# Designing a minibinder for a DUF2283 protein

The target is a DUF2283 domain-containing protein from Mycoplasmatota.

Target sequence: MKKILKFKYDEKEGFLSVVEKEDGLYALVEKHTPKVKTAQEDHKLWISFDLKNPNYQEVDVHVIEDMNIVEEVYKQLEAEKNLYFKALTDELCVLVIKK

Starting binder: MSEEELKKLKKKLNKDWDKFEKNKDLLNDEEFIILETIKYPEVYAKEPGAGVLGKYTDEELLEKARKALKKIQ

The predicted pose of the binder on its target:
Amino acid sequence: MKKILKFKYDEKEGFLSVVEKEDGLYALVEKHTPKVKTAQEDHKLWISFDLKNPNYQEVDVHVIEDMNIVEEVYKQLEAEKNLYFKALTDELCVLVIKK
Amino acid sequence: MSEEELKKLKKKLNKDWDKFEKNKDLLNDEEFIILETIKYPEVYAKEPGAGVLGKYTDEELLEKARKALKKIQ
Repeated sequence: MKKILKFKYDEKEGFLSVVEKEDGLYALVEKHTPKVKTAQEDHKLWISFDLKNPNYQEVDVHVIEDMNIVEEVYKQLEAEKNLYFKALTDELCVLVIKK
Repeated sequence: MSEEELKKLKKKLNKDWDKFEKNKDLLNDEEFIILETIKYPEVYAKEPGAGVLGKYTDEELLEKARKALKKIQ
């Protein structure tokens, strides 16, 4: 099942493709982007589970750079036809959204 | 070419704002994301994983946007 969430920081909004794991939602993101910087500094991000009628809530987040975990998430997103990156590169990391 | 077509689509979406808001539930997630980012390009982050835009060419996005617009007329 395909799953996409909205996020926001400052005055910007965006969309995240996620896979569900036991401990939270795992998104594939690029290391050097504002949402990752916000996640690393604040350990919080505003997320809406409803795309069309957003209802943002502040959630706990953290970043994983371990390439074994990155590859696992990449393959799972690919298997679920929810992957929006063209290739697995060392620029990617995982954003974990805790629930 | 794709810049001119994007401007035309943005104008249509702005003209038909009420139709978009009334009928957006007819769109699947990808269609919604495509139209939303065309309508509000200043709001949406240009980050990979921020939406479906990264895996499609400009021509593919325009064609998908045109089809999505027909659903919300």

Every structure and binding outcome here is a computer prediction, and none has been measured.

## Step 1

Can a variant with L to F at position 27 out-bind the starting design? No, it is predicted to roughly tie. This loop residue hydrogen bonds to target K52 through its backbone, with either side chain. Elsewhere, two hydrogen bonds to target S17 appear and packing on target Y84 rearranges, to no clear benefit. The starting design remains the template, the best design so far, on which each step builds.

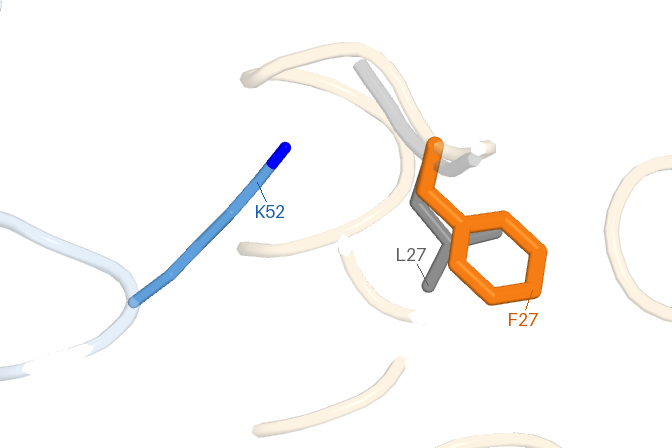
L to F at position 27 beside target K52, with the old side chain gray, the new one orange and the target blue. Here and below, any dashes link polar atoms that lie close in one sampled model; a bond that most other predictions lack is treated as absent in the text.

## Step 2

True or false: relative to the template, D to K at position 25, V to R at 43 and G to A at 51 would favor binding? True, by prediction, and this becomes the template.

The contacts hardly explain it. Position 25 still grazes target K52, loop position 43 keeps its backbone hydrogen bond and packing with target E13, and position 51 brushes target F15 instead of Y84. Alanine may steady the fourth helix better than glycine, but no mutation can be credited alone.

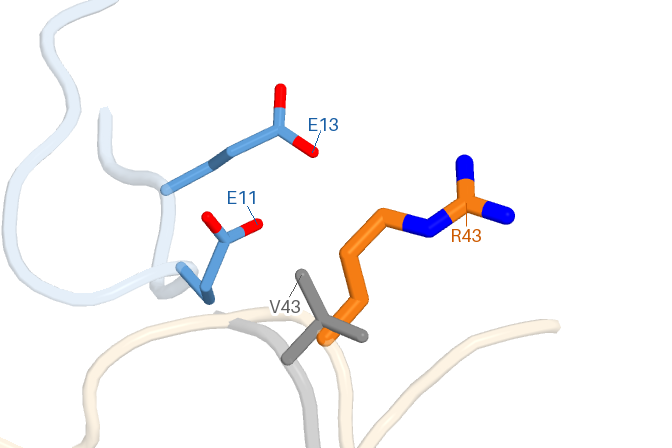
V to R at position 43, with target E11 and E13.

## Step 3

Would E to D at position 47 and L to F at 53 hurt how this binder sticks? No, they are expected to help, and both join the template.

In the loop, the shorter D47 packs less widely but keeps the hydrogen bond to target Y9 and the salt bridge to target K35. In the fourth helix, F53 rests against target Y84, which leucine only grazed. Binder G49 also gains a backbone hydrogen bond to target S17. Both this bond and the meeting of aromatic side chains may contribute.

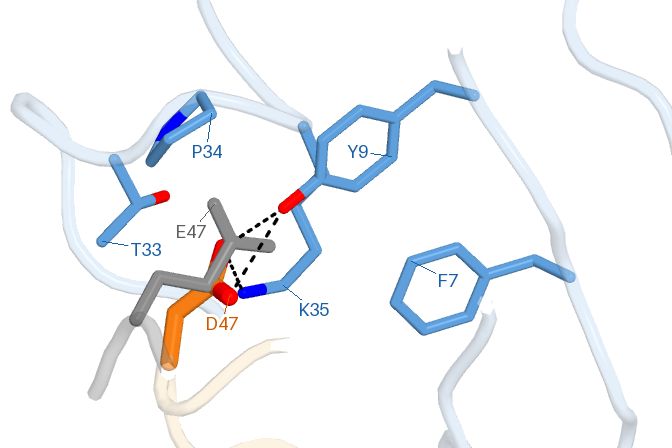
E to D at position 47, with target Y9, T33, P34 and K35.

## Step 4

Is A to V at position 50 bad news for binding? No, it's good news: predicted binding rises, and V50 enters the template. Alanine in this loop packs against target F15 alone. Valine gives up a backbone hydrogen bond to that residue but reaches target I4, F15 and L16 together. Its compact, branched side chain seems to fit this hydrophobic patch well enough to repay the lost bond.

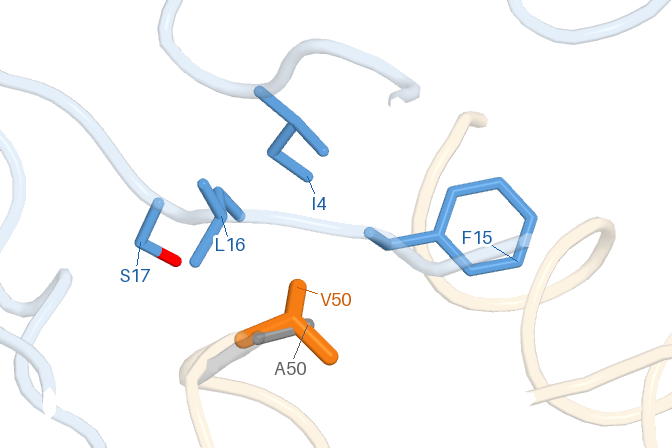
A to V at position 50, with target I4, F15, L16 and S17.

## Step 5

Does G to I at position 49 strengthen the binder's hold? No, modelled binding gets far weaker, so the template stands. Isoleucine contacts target F15 and L16, but the backbone bond to target S17 disappears, and binder V50 leaves target I4. Glycine allows backbone shapes that a branched residue resists, and the loop may need one to lie against this target strand.

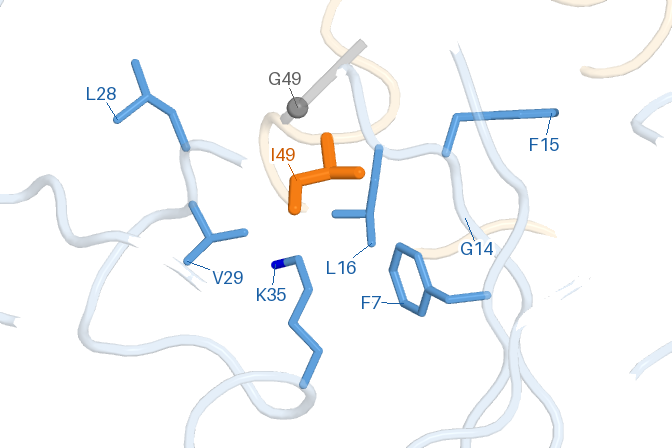
G to I at position 49, with target residues including G14, F15 and L16.

## Step 6

Is L to F at position 27 an upgrade on the present template? No, it is predicted to be a large downgrade and is dropped. The backbone bond to target K52 survives, yet binder P48, G49 and V50 lose their contacts with target Y84, S17 and I4, respectively. Nothing local explains this. A mutation that looks neutral in one background, as in step 1, can be costly in another.

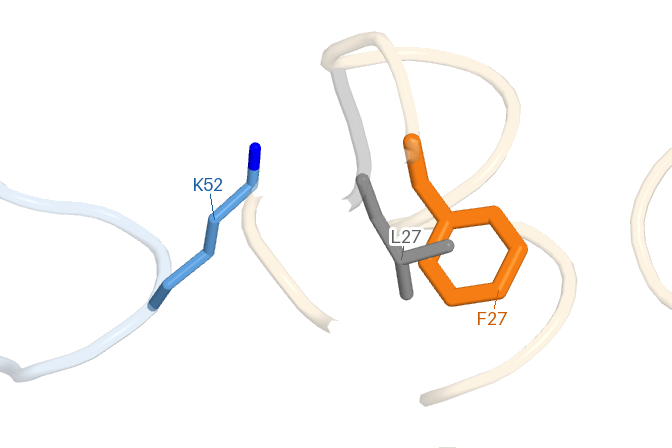
L to F at position 27, with target K52.

## Step 7

Can a variant with N to S at position 28, E to D at 36 and D to E at 47 out-bind the template? No, it falls short in the prediction and is set aside. S28 merely grazes target K52, while E47 keeps the polar contacts and adds packing. In the third helix, the shorter D36 no longer reaches target F15. That loss is a plausible cause, though these mutations are not tested separately.

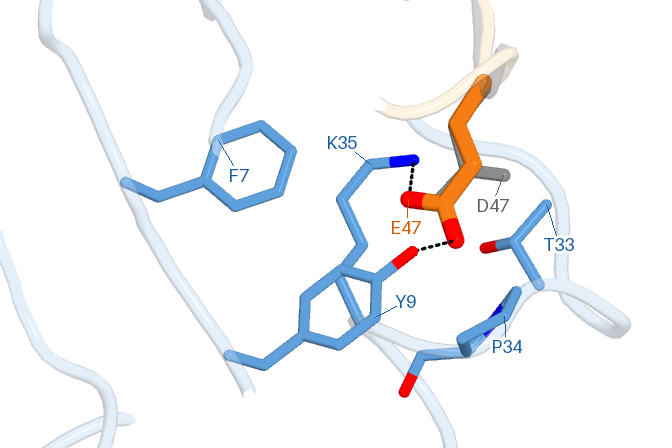
D to E at position 47, with target Y9, T33, P34 and K35.

## Step 8

True or false: F to S at position 32, A to Y at 45 and G to M at 54 would favor binding? False; they are predicted to disfavor it strongly, and none is kept.

Y45 adds contacts with target F7, Y9, K12 and E13. But little S32 cannot replace a ring that lies against target F15, L51 and K52, and M54 loses glycine's backbone bond to target K86. The losses apparently outweigh anything tyrosine offers.

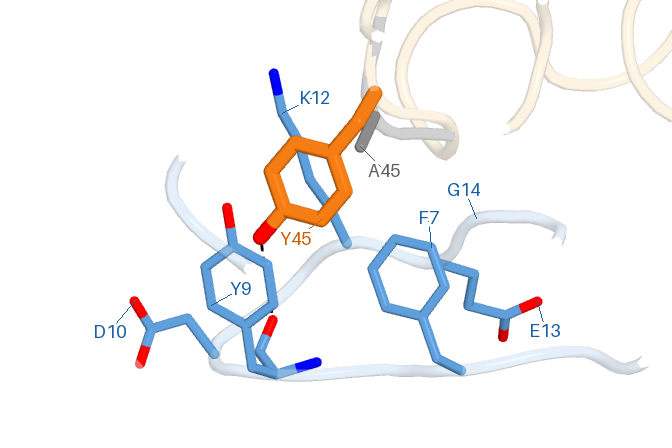
A to Y at position 45, with target F7, Y9, K12 and E13.

## Step 9

Would P to G at position 48, G to W at 49 and K to D at 55 hurt binding? Yes, they are predicted to hurt badly, so the template stays. The binder shifts on the target. G48 trades proline's packing on target Y84 for a backbone bond to target F15, while W49 loses target S17 and finds no stable partner. D55 engages target K86 but sits near target E30, where like charges may repel.

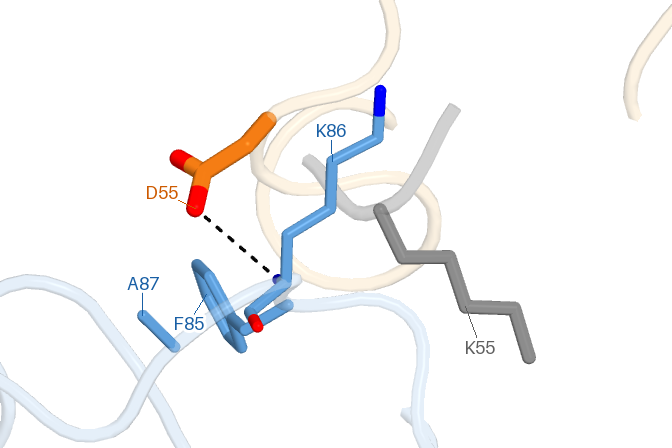
K to D at position 55, with target F85, K86 and A87 and the old binder overlaid on the new pose.

## Step 10

Are R to Q at position 43, A to N at 51 and F to L at 53 bad news? Yes, computed binding suffers greatly, and all are discarded. Q43 adds a hydrogen bond to target E13. However, the template's A51 bonds through its backbone to target S17 and nestles against target N82 and L83, and asparagine does neither. L53 also lets go of target Y84, so the damage probably lies in the fourth helix.

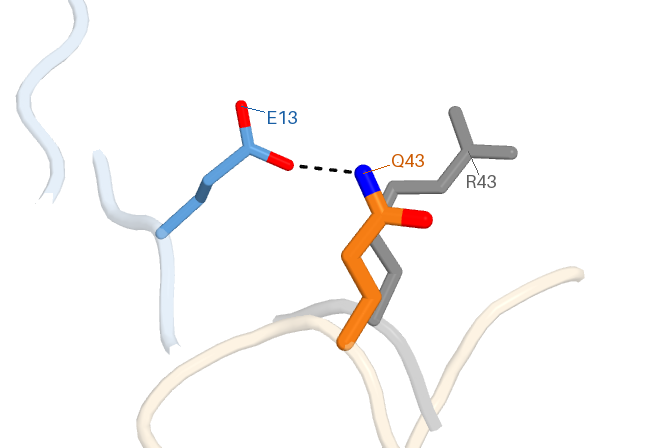
R to Q at position 43, with target E13.

## Step 11

Does V to N at position 50 tighten the binder's grip? No, predicted binding gets much weaker, and valine stays. Asparagine is similar in size but polar, and it only skims target F15, abandoning target I4 and L16. Binder G49 loses its bond to target S17 too. The patch appears to need a hydrophobic partner.

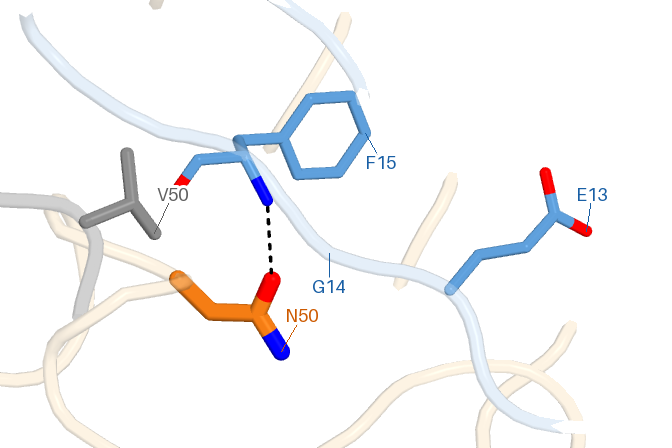
V to N at position 50, with target E13, G14 and F15 and the old binder overlaid on the new pose.

## Step 12

Is G to L at position 54 an upgrade over the template? No, it is a steep predicted downgrade and is not kept. This fourth-helix position loses its backbone bond to target K86, and leucine offers only glancing contacts in return. Binder G49 and A51 both lose their bonds to target S17, suggesting that added bulk unseats the neighboring stretch.

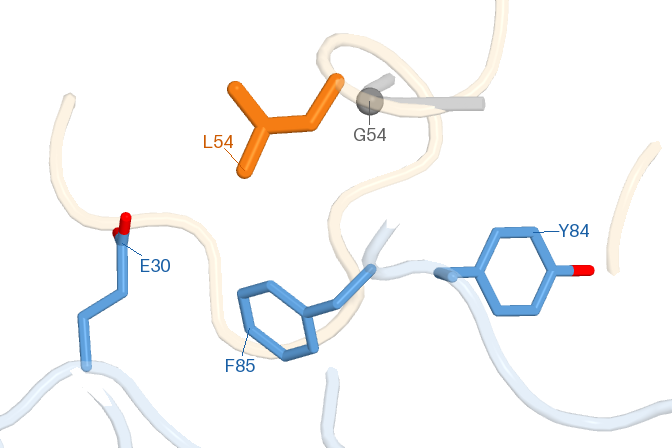
G to L at position 54, with target E30, Y84 and F85 and the old binder overlaid on the new pose.

## Step 13

Can R to H at position 43 with V to W at 50 beat the template? No, modelled binding falls far short, and neither is retained. H43 keeps the backbone bond to target E13 but loses the packing. W50 packs and hydrogen bonds with target F15, yet misses target I4 and L16. Tryptophan may simply be too large to sit where valine does.

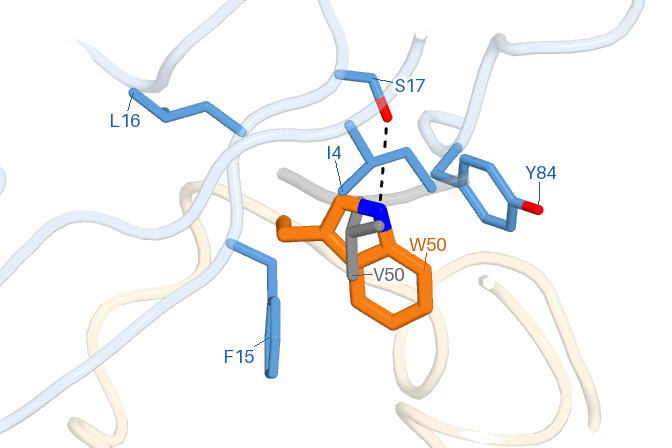
V to W at position 50, with target I4, F15, L16, S17 and Y84.

## Step 14

True or false: V to R at position 50 would favor binding? False; it is expected to disfavor binding sharply, leaving the template unchanged. Arginine makes only faint contact with target F15, and binder G49 and A51 release target S17. A long, charged side chain seems as ill suited to this patch as asparagine.

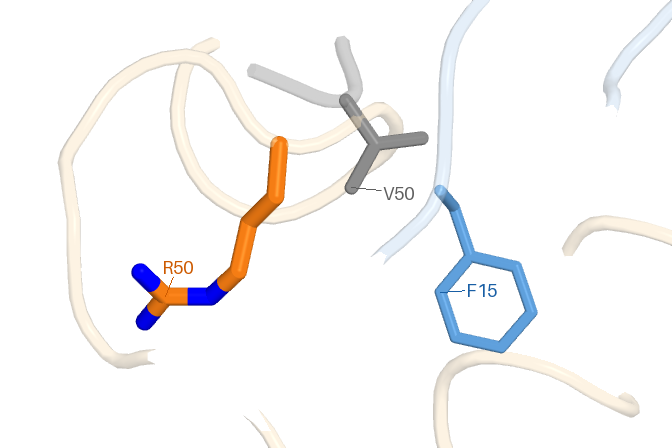
V to R at position 50, with target F15 and the old binder overlaid on the new pose.

## Step 15

Would Y to K at position 44 and V to Y at 50 hurt how the binder sticks? Yes, the predicted harm is large, and both are dropped. In the loop, Y44 hydrogen bonds to target K6 and lies against target K6, E13 and F15. Lysine gains a salt bridge to target E13 but brings positive charge near target K6. Y50 retains only target F15 of valine's partners. Either mutation could be responsible.

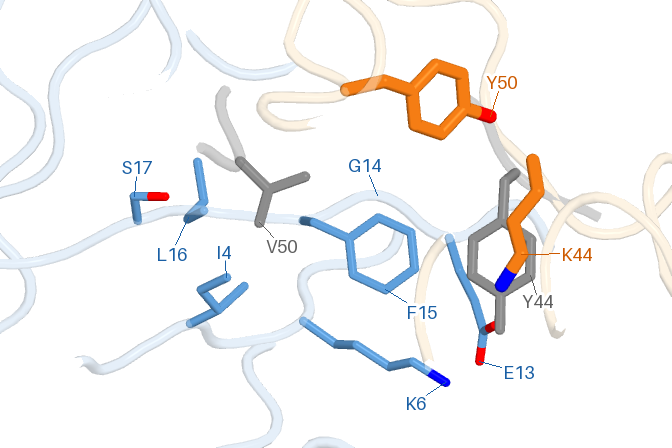
Y to K at position 44 and V to Y at 50, with target I4, K6, E13, F15 and L16.

## Step 16

Is A to I at position 51 bad news for binding? Yes, predicted binding suffers, so alanine remains. Isoleucine finds hydrophobic company in target I4, F15 and Y84, but surrenders the backbone bond to target S17 and the packing on target N82 and L83. Binder G49 loses its bond as well. The new packing apparently cannot make up for alanine's close fit.

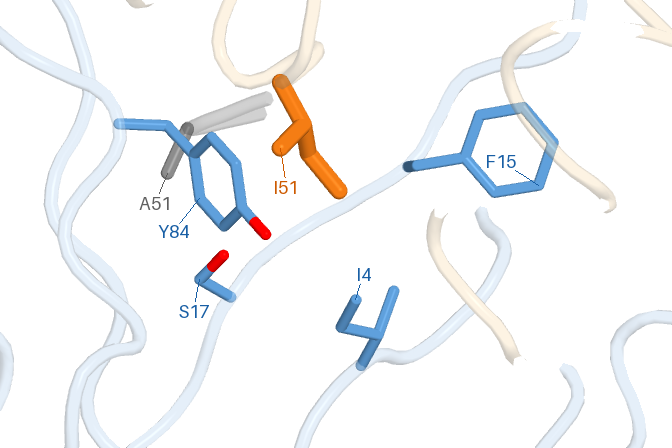
A to I at position 51, with target I4, F15, S17 and Y84 and the old binder overlaid on the new pose.

## Step 17

Do I to T at position 33, R to M at 43 and A to V at 45 strengthen the hold? No, computed binding is far weaker, and the template stands. M43 preserves arginine's contacts, and V45 adds target F7 and K12. In the third helix, however, the smaller, more polar T33 loses target I4, and neighboring F32 leaves target F15. Poorer hydrophobic cover may be the cause, along with binder G49 again losing target S17.

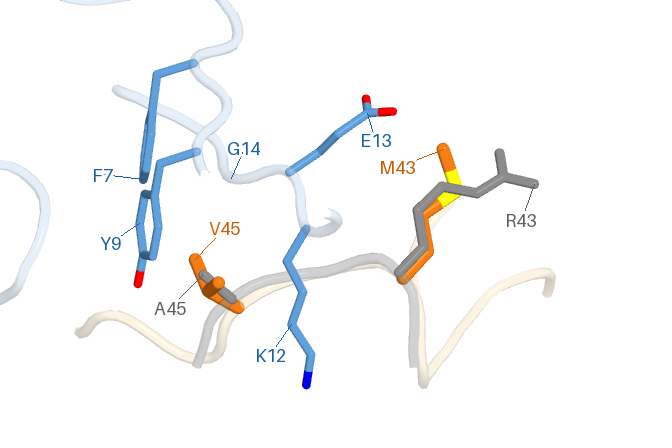
A to V at position 45 and R to M at 43, with target F7, Y9, K12 and E13.

## Step 18

Is G to V at position 49 with V to Y at 50 an upgrade? No, it is predicted to be a severe downgrade and is discarded. Neither new residue holds a stable contact with the target, and binder A51 loses target S17 and N82. As in steps 5 and 13, this loop seems to have little room for extra bulk.

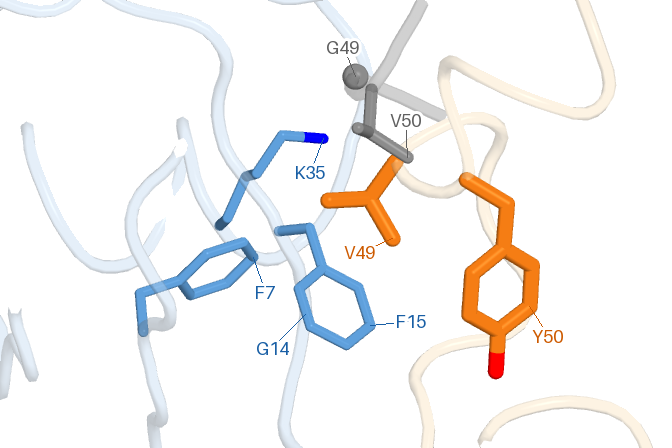
G to V at position 49 and V to Y at 50, with target F7, G14, F15 and K35 and the old binder overlaid on the new pose.

## What this target wants from a binder

The best design is the template from step 4, predicted to bind far better than the start. It carries the new residues K25, R43, D47, V50, A51 and F53.

Final binder: MSEEELKKLKKKLNKDWDKFEKNKKLLNDEEFIILETIKYPERYAKDPGVAVFGKYTDEELLEKARKALKKIQ

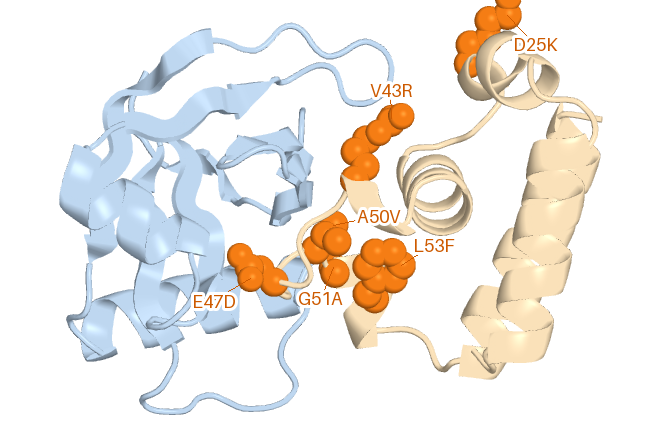
The final complex, with the target pale blue, the binder pale orange and side chains that differ from the start as orange spheres.

The predictions favor a binder that covers the hydrophobic patch at target I4, F15 and L16 while hydrogen bonding its backbone to target E13 and S17. The clearest preference is for a compact hydrophobic residue at binder position 50, where valine beats alanine, asparagine and arginine in single mutations. Around it, small residues fare best: glycine at 49 and 54, and alanine at 51. Leucine is also preferred to phenylalanine at 27 in this background.

Other preferences are less certain because they come from combined mutations. They point to hydrophobic F32 and I33 beside target F15, aromatic Y44 against target K6 and E13, an acidic residue at 47 facing target Y9 and K35, and aromatic F53 on target Y84.

The predictions disfavor polar, charged or large aromatic side chains at binder position 50, extra bulk at 49, 51 or 54, and possibly like charges near target K6 or E30. Many weaker variants gain side-chain contacts while losing backbone bonds to target S17, so the predictions favor adding packing only where it leaves that stretch of backbone seated.